The target is a bacterial SMI1/KNR4 family protein.

Target sequence: MKPELIKRLNEFLAQNPTLKGKPASEEEIKNAESKLGVKIHDDYKEFIQLFGGAYAGLAIHAFSNGSSIGNETVIELTTRSRELFNNNNVFPEINQCYVIADDGSGNPIAISANEEILLFDYDTEEKKVLSESFEKLIEDNFSEW

Starting minibinder sequence: ESEERRRRRRRRGGGLSTNELIRLYLKVTKILKENGLLNKFNDPKVMKLLKAELPDYSEEDIEEAYEFFKKDMKIIREAQ

Here is the predicted structure of the unmutated complex.
Amino acid sequence: MKPELIKRLNEFLAQNPTLKGKPASEEEIKNAESKLGVKIHDDYKEFIQLFGGAYAGLAIHAFSNGSSIGNETVIELTTRSRELFNNNNVFPEINQCYVIADDGSGNPIAISANEEILLFDYDTEEKKVLSESFEKLIEDNFSEW
Amino acid sequence: ESEERRRRRRRRGGGLSTNELIRLYLKVTKILKENGLLNKFNDPKVMKLLKAELPDYSEEDIEEAYEFFKKDMKIIREAQ
């Protein structure tokens, strides 16, 4: 991720400590990759290794989240979304993604194998590309000075 | 409204999503900072001001956001 964005996030989260989680370990990341059958991509990986699950314009889930975000991990969000979608025979693509957030209405926001950020809109049964990358998702949503 | 959405709303109390509640708490922080009230935790004027500045939010939601603000200030103060 761009050094300027990391600096802004670091300054913001220092002033808002309940929005910052515990830094993710490499071991936690490898465990999640094994459990979920995915690659944890570089921008999201760097973010969670610096900030854990943290708020950056939207609440990003990792393994240890800021207390204001809640305690659901990226593993739990992904497993729950896959179970829900598979049981309802919708969005089979979710099985190749990992879920890092939601849109505030319970629709999962996930990172795909090609690093695109997807919204799975359960109500309209539409998959939408929110962003071409995790870094761009954060740049577009994080406006705090 | 999906069952998943209903479950998420029940966990958040007051009907706000997690992101909505965090955004409200950031508004609370800004208002209190601009009015010199960062350290006035038990002053009844705080809730009066916040209600006046945030008319589109319920008192329950404002109170919940203010609890996050108080946790932040406690953490920051104890780190000094």

All structures and binding outcomes described here are computed predictions, not measurements.

## Design 1

The Arg23Met/Asp72Pro variant is predicted to bind far less tightly than the incumbent, the best design so far and initially the starting binder. No reliable pose emerges. Binder Arg23 originally hydrogen-bonds to the backbone of target Gly57, and binder Asp72 to target Thr18. Neither new side chain is suited to such bonds, and proline may also distort helix 3.

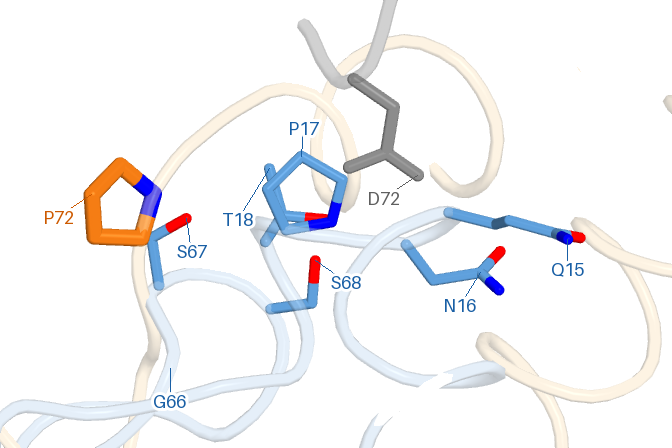
Asp72Pro overlaid on the earlier pose near target Asn16, Pro17 and Thr18, with the old side chain gray, the new one orange and target residues blue. The close-ups each come from a single predicted structure, whose polar contacts are dashed; the text counts only contacts that most of the models share.

## Design 2

Arg11Tyr/Ile76Phe seems, in the model, to bind less strongly than the incumbent. Binder loop position 11 has no persistent contact either way. Ile76 rests against target Gln15 and Pro17, whereas phenylalanine only grazes Ala14, perhaps fitting this surface poorly. The binder shifts, and its Arg5 loses a salt bridge to target Asp123.

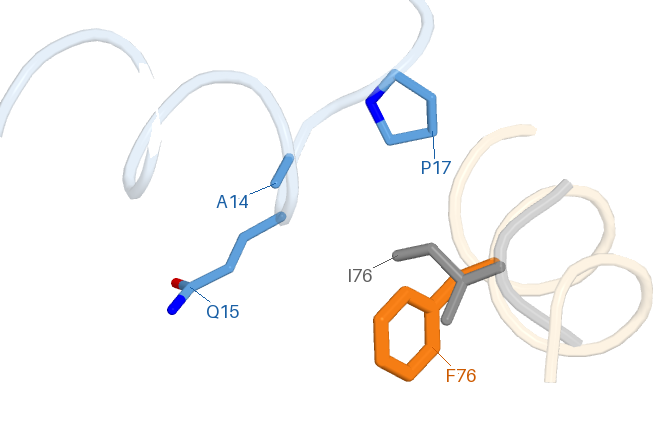
Ile76Phe beside target Ala14, Gln15 and Pro17.

## Design 3

Arg5Val/Ile22Tyr pushes predicted binding sharply downward. The complex cannot be placed with confidence. Valine removes the charge that pairs with target Asp123, while tyrosine may crowd the space that Ile22, in helix 1, fills among target Leu19, Tyr55 and Ser68. Either could be responsible.

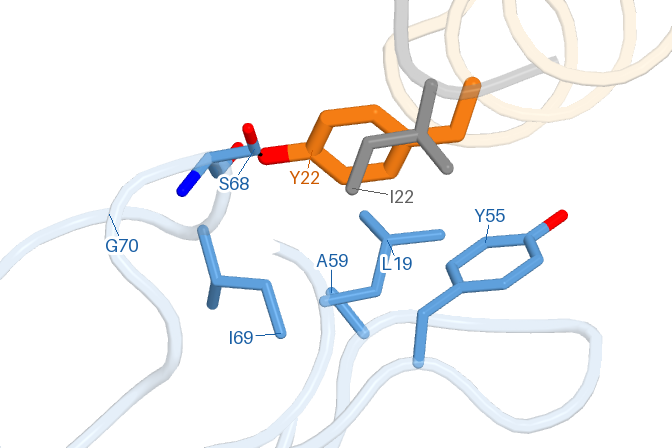
Ile22Tyr among target Leu19, Tyr55 and Ser68.

## Design 4

The Glu4Arg/Ile76Thr variant is expected to bind much less tightly than the incumbent. Binder Glu4 only brushes the target, and arginine finds no lasting partner. Threonine, smaller and more polar than isoleucine, leaves target Gln15 and scarcely reaches Pro17, suggesting that position 76 needs more nonpolar surface. The pose moves and the binder's Arg5 salt bridge again disappears.

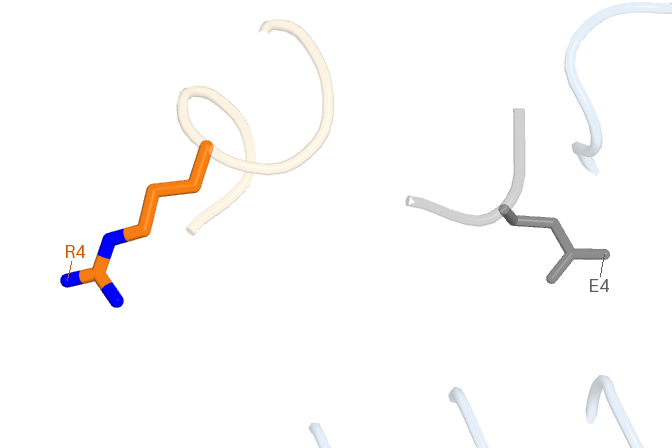
Glu4Arg with the old binder overlaid on the new pose and no target residue close enough to draw.

## Design 5

Arg5Asn/Asp72Leu appears to have lower predicted affinity than the incumbent. Asn5 keeps none of arginine's contacts with target Ser105 and Asp123. Leu72 touches target Thr18 and Ser68 but cannot reproduce aspartate's hydrogen bonds. As the pose shifts, binder Tyr25 also loses target Asn16 and Leu19, so the disturbance spans two helices.

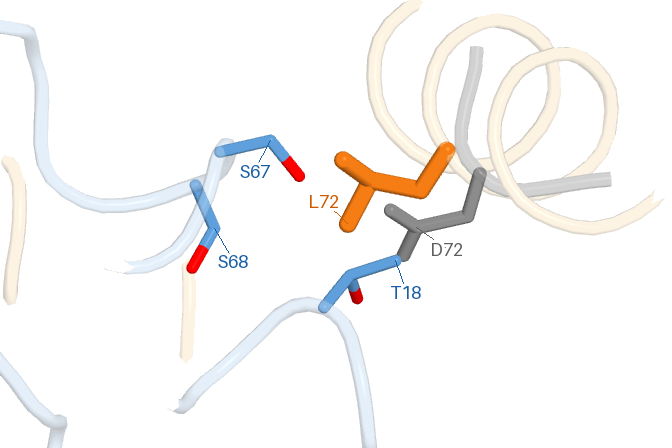
Asp72Leu near target Thr18, Ser67 and Ser68, with the old binder overlaid on the new pose.

## Design 6

Arg23Val/Tyr25Arg drives computed binding steeply down. No dependable arrangement is found. Valine's side chain cannot hydrogen-bond to target Gly57, and arginine puts a flexible, charged group where tyrosine's ring lay against target Leu19. Both are plausible costs.

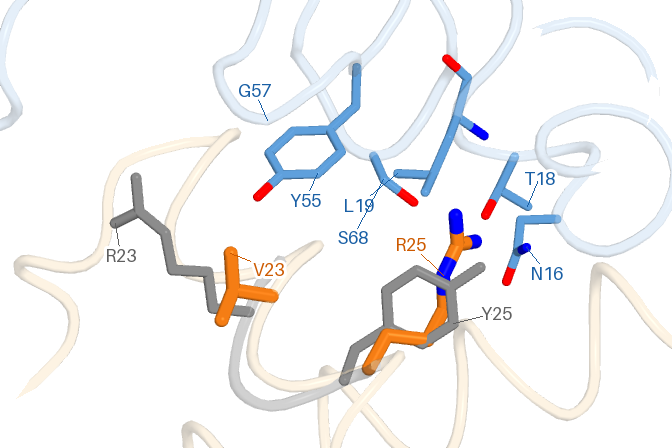
Arg23Val/Tyr25Arg overlaid on the earlier pose near target Asn16, Leu19 and Gly57.

## Design 7

The Arg5Asn/Leu26His variant is predicted to bind far less tightly than the incumbent. Its position on the target is uncertain. Besides the lost charge at binder position 5, a polar ring replaces the leucine lying against target Phe12 and Tyr55, an aromatic patch that probably prefers a hydrophobic partner.

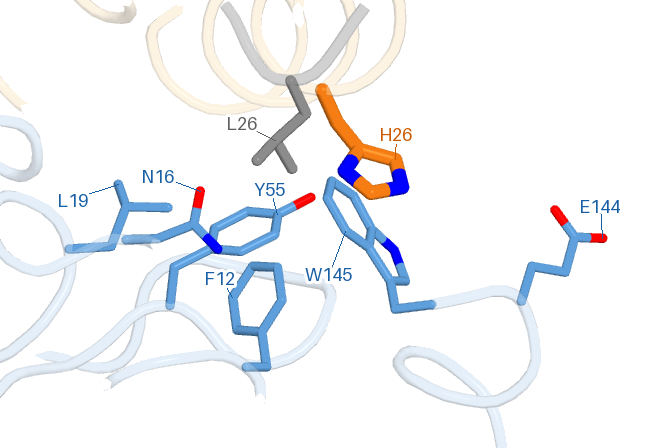
Leu26His near target Phe12, Tyr55 and Trp145.

## Design 8

Arg11Gly/Tyr25Phe seems to match the incumbent in modelled binding strength. Binder position 11 remains free of lasting contacts. Phe25 lacks the hydroxyl that bonds to target Asn16 but still covers target Leu19, suggesting that the ring matters more here. The starting binder is retained.

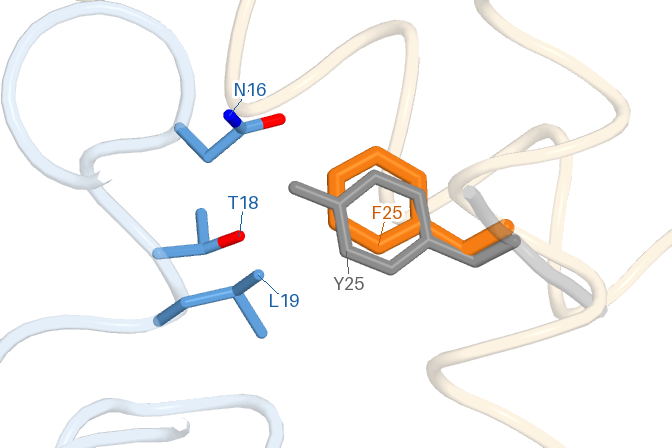
Tyr25Phe beside target Asn16, Thr18 and Leu19.

## Design 9

Leu26Met/Phe68Leu moves predicted binding downward. Met26 still meets target Phe12 and Tyr55, and Leu68, in helix 3, still meets target Ser68. Only a contact between binder Arg5 and target Ser105 is lost, so the contacts do little to explain the decline.

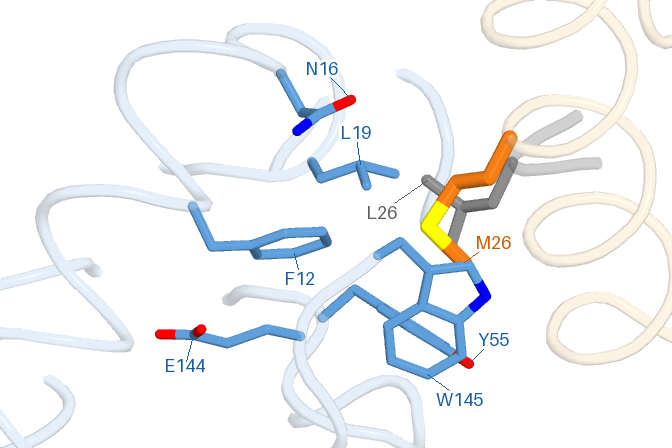
Leu26Met near target Phe12, Tyr55 and Trp145.

## Design 10

The Asp72Asn/Ile76Leu variant is predicted to bind more tightly than the incumbent. Asn72 keeps aspartate's contacts with target Asn16, Pro17 and Thr18, including hydrogen bonds to the threonine's side chain and backbone. Leu76 likewise keeps target Gln15 and Pro17. A neutral amide or a differently branched side chain may fit better, but the contacts do not say which. Both replacements are carried forward in the new incumbent.

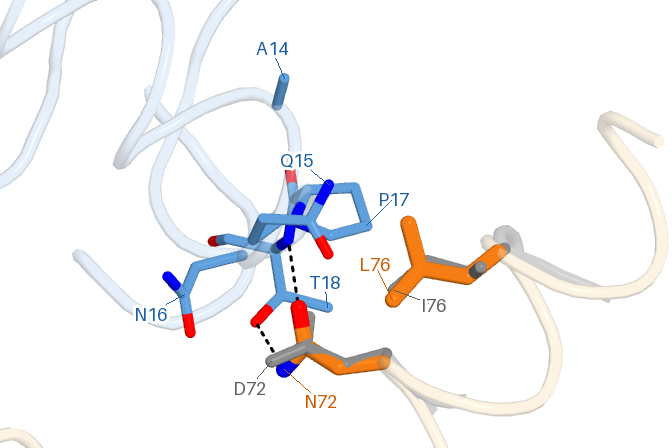
Asp72Asn/Ile76Leu along target Gln15, Asn16, Pro17 and Thr18.

## Design 11

Phe68Trp/Ile75Thr appears in the model to bind much less strongly than the incumbent. The new residues keep their respective target partners, Ser68 and Pro17. However, binder Asn72 trades its bond to the side chain of target Thr18 for one to the Gln15 backbone, and binder Lys71 loses its bond to target Ser67. Tryptophan's bulk or threonine's polarity may unsettle helix 3.

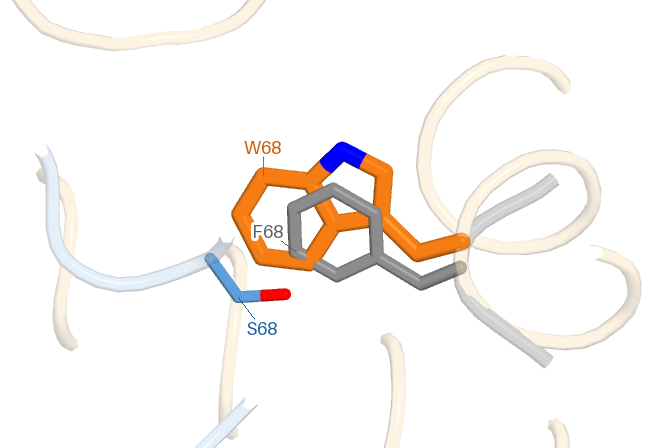
Phe68Trp beside target Ser68.

## Design 12

Glu1Leu/Asn19Phe lowers predicted binding. The binder's first residue has no stable contact in either form. Binder Asn19 lies against target Leu58 and bonds to the Ala59 backbone, whereas phenylalanine touches target Gly104 instead. Binder Arg23 also loses its bond to target Gly57, suggesting that this stretch of backbone needs polar partners.

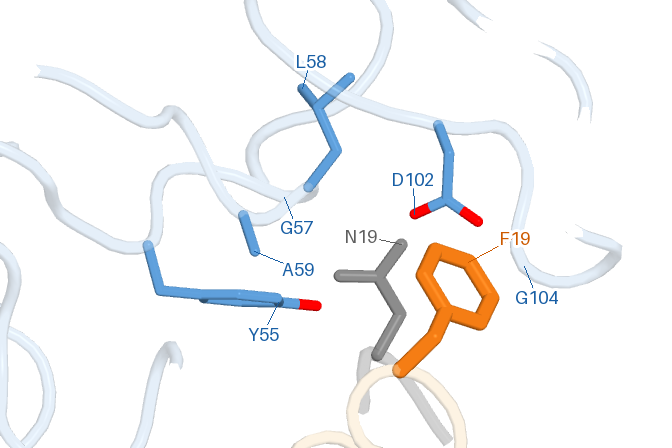
Asn19Phe near target Leu58, Ala59 and Gly104.

## Design 13

The Arg12Gly/Glu64Asp variant is expected to bind about as tightly as the incumbent, which stays in place. Neither binder position, in the loop or helix 3, consistently engages the target before or after. The bond from binder Lys71 to target Ser67 disappears at no evident cost.

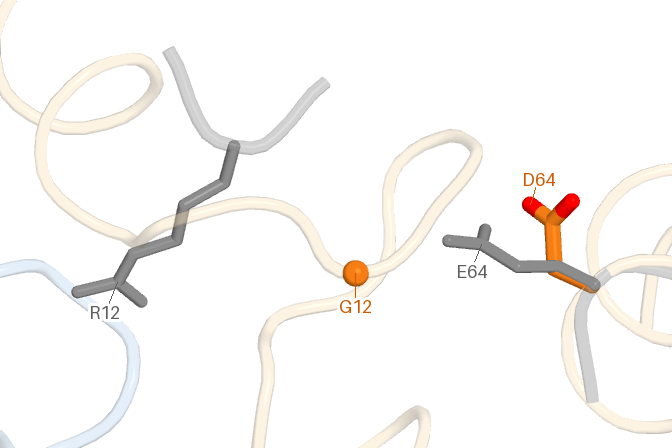
Arg12Gly/Glu64Asp with the old binder overlaid on the new pose and no target residue within drawing range.

## Design 14

Glu1Met/Asn72Ile seems far weaker than the incumbent in computed binding. Ile72 forfeits both hydrogen bonds to target Thr18 and only skims that residue and Ser68. In the shifted pose, binder Met1 reaches target Gly104 and binder Arg5 gains salt bridges to target Asp103 and Asp121. These loop contacts apparently cannot make up for the polar anchor.

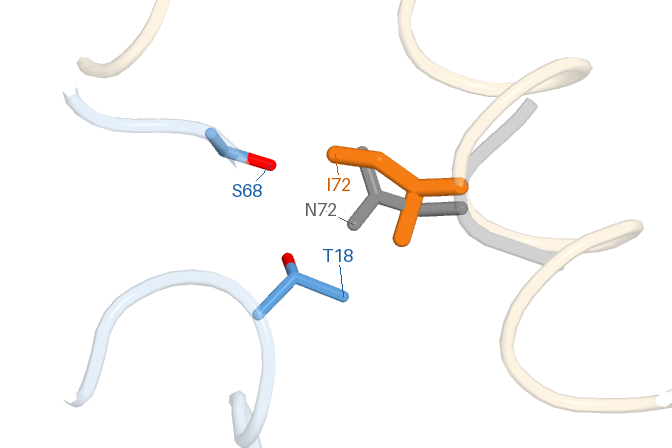
Asn72Ile near target Thr18 and Ser68, with the old binder overlaid on the new pose.

## Design 15

Asn72Arg/Leu76Tyr sends predicted binding sharply downward. The model settles on no trustworthy pose. Arginine can form hydrogen bonds but is probably too long for asparagine's place beside target Thr18, and tyrosine brings another bulky ring to the surface at target Gln15 and Pro17.

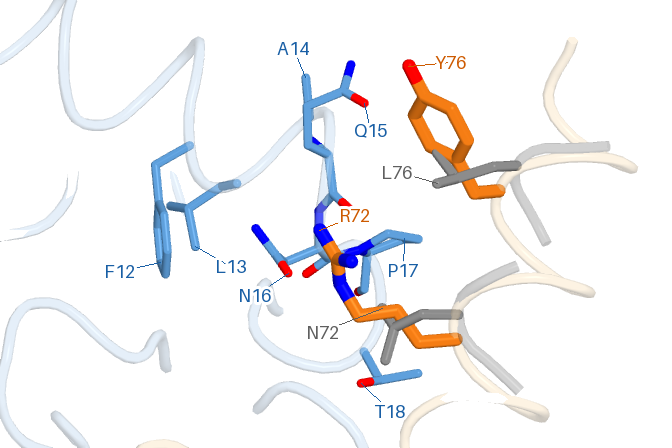
Asn72Arg/Leu76Tyr overlaid on the earlier pose along target Gln15, Asn16, Pro17 and Thr18.

## Design 16

The Glu1Gln/Arg12Gly variant is predicted to bind about as tightly as the incumbent and is not adopted. Gln1 touches target Tyr122, where glutamate had no regular partner, and binder position 12 remains unengaged. Binder Lys71 again loses its bond to target Ser67, with little net effect.

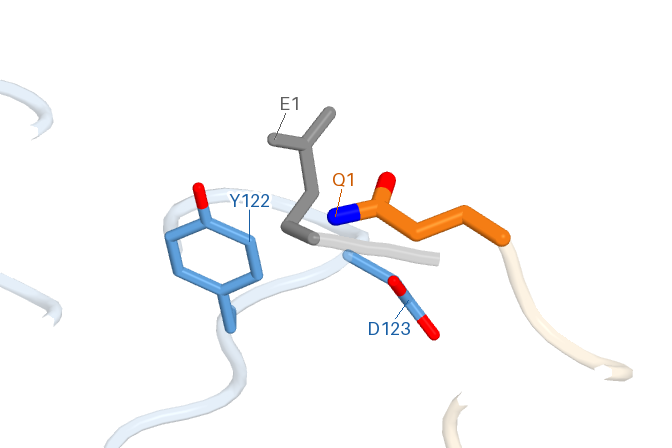
Glu1Gln near target Tyr122 and Asp123, with the old binder overlaid on the new pose.

## Design 17

Thr18Leu/Tyr25Phe appears to bind less strongly than the incumbent in the prediction. Binder Leu18 keeps threonine's contact with target Ile69, while Phe25 keeps target Leu19 but loses Asn16, and the pose shifts. Tyr25Phe was tolerated in design 8, which casts suspicion on the larger leucine, although the background and accompanying replacement differ.

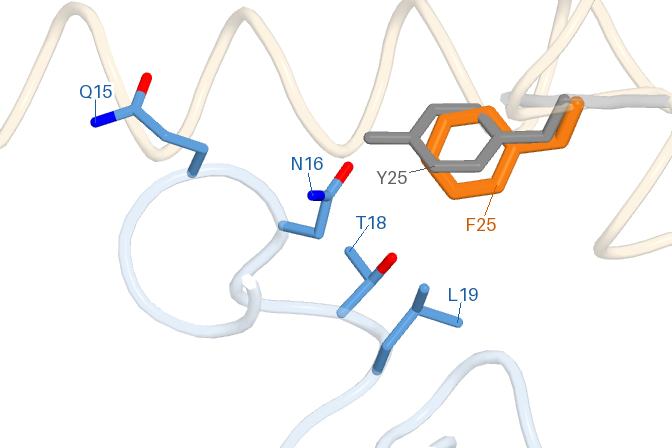
Tyr25Phe near target Asn16, Thr18 and Leu19.

## Design 18

Arg6Pro/Phe68Met pushes predicted binding upward. Binder position 6 has no sustained contact either way, and Met68 takes over phenylalanine's contact with target Ser68. The pose shifts, and binder Arg5 gives up its salt bridge to target Asp123. Flexible methionine may settle more easily, or proline may restrain the loop, but the contacts establish neither. Both replacements pass into the new incumbent.

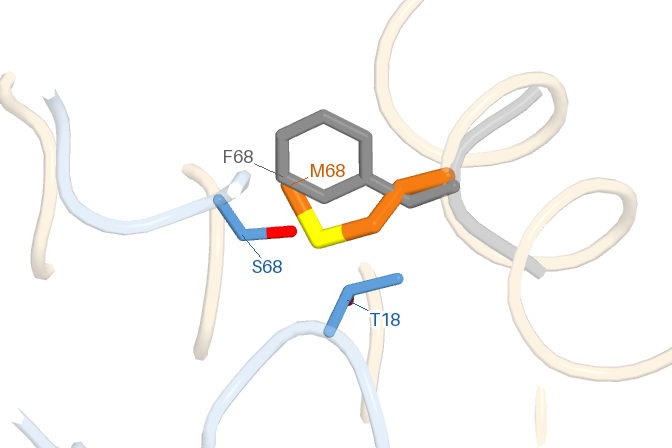
Phe68Met near target Thr18 and Ser68.

## Design 19

The Glu4Arg/Arg10Pro variant is expected to bind about as tightly as the incumbent, which is kept. Neither binder loop position holds a contact before or after. This tolerance of Glu4Arg points toward Ile76Thr as the likelier cause of the loss in design 4.

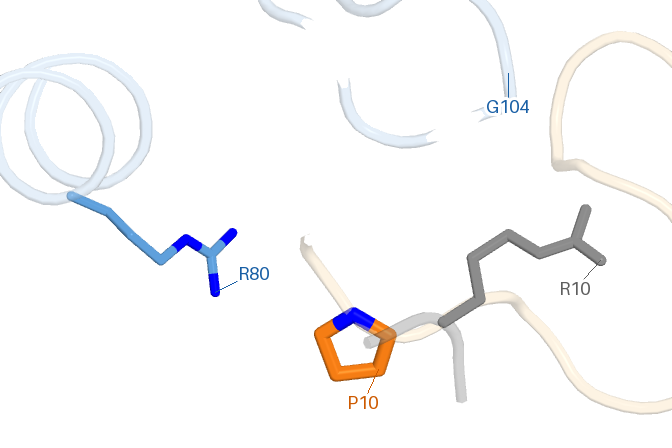
Arg10Pro with target Arg80 and Gly104.

## What the predictions favor

The best design overall is design 18, carrying Arg6Pro/Phe68Met/Asp72Asn/Ile76Leu. It has a confidently modelled interface and is predicted to bind far more tightly than the starting binder.

Final sequence: ESEERPRRRRRRGGGLSTNELIRLYLKVTKILKENGLLNKFNDPKVMKLLKAELPDYSEEDIEEAYEMFKKNMKILREAQ

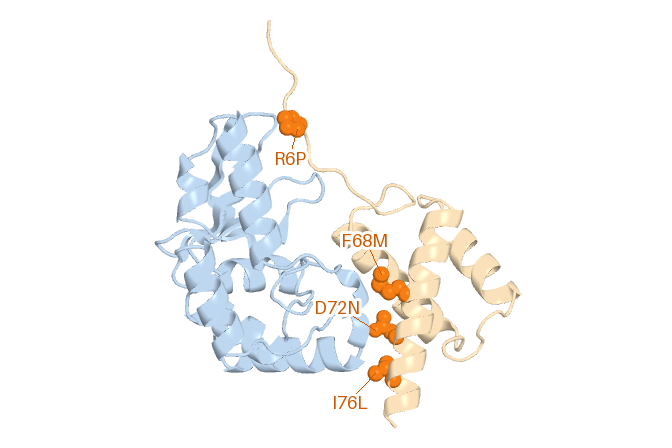
The final complex, with the target pale blue, the binder pale orange and side chains that differ from the start as orange spheres.

Because replacements came in pairs, individual preferences remain inferences. In helix 3, the predictions favor a short polar residue at binder position 72, asparagine in the best design, that hydrogen-bonds to target Thr18. Proline, leucine, isoleucine and arginine there all accompany losses. Aliphatic side chains suit positions 75 and 76 over target Pro17, with threonine disfavored at both and aromatic rings at 76. At position 68, methionine appears in the best design, whereas leucine and tryptophan occur in poorer ones.

In helix 1, the predictions favor keeping Asn19 and Arg23 as partners for the backbone of target Ala59 and Gly57, and Ile22 and Leu26 against target Leu19, Tyr55 and Phe12. An aromatic ring suits binder position 25, and threonine is the safer choice at 18.

The binder's N-terminal loop is more forgiving, and its salt bridge to target Asp123 comes from Arg7 rather than Arg5 in the final model. The main thing to avoid is sacrificing the helices' hydrogen bonds and close nonpolar fit for extra bulk or new loop contacts.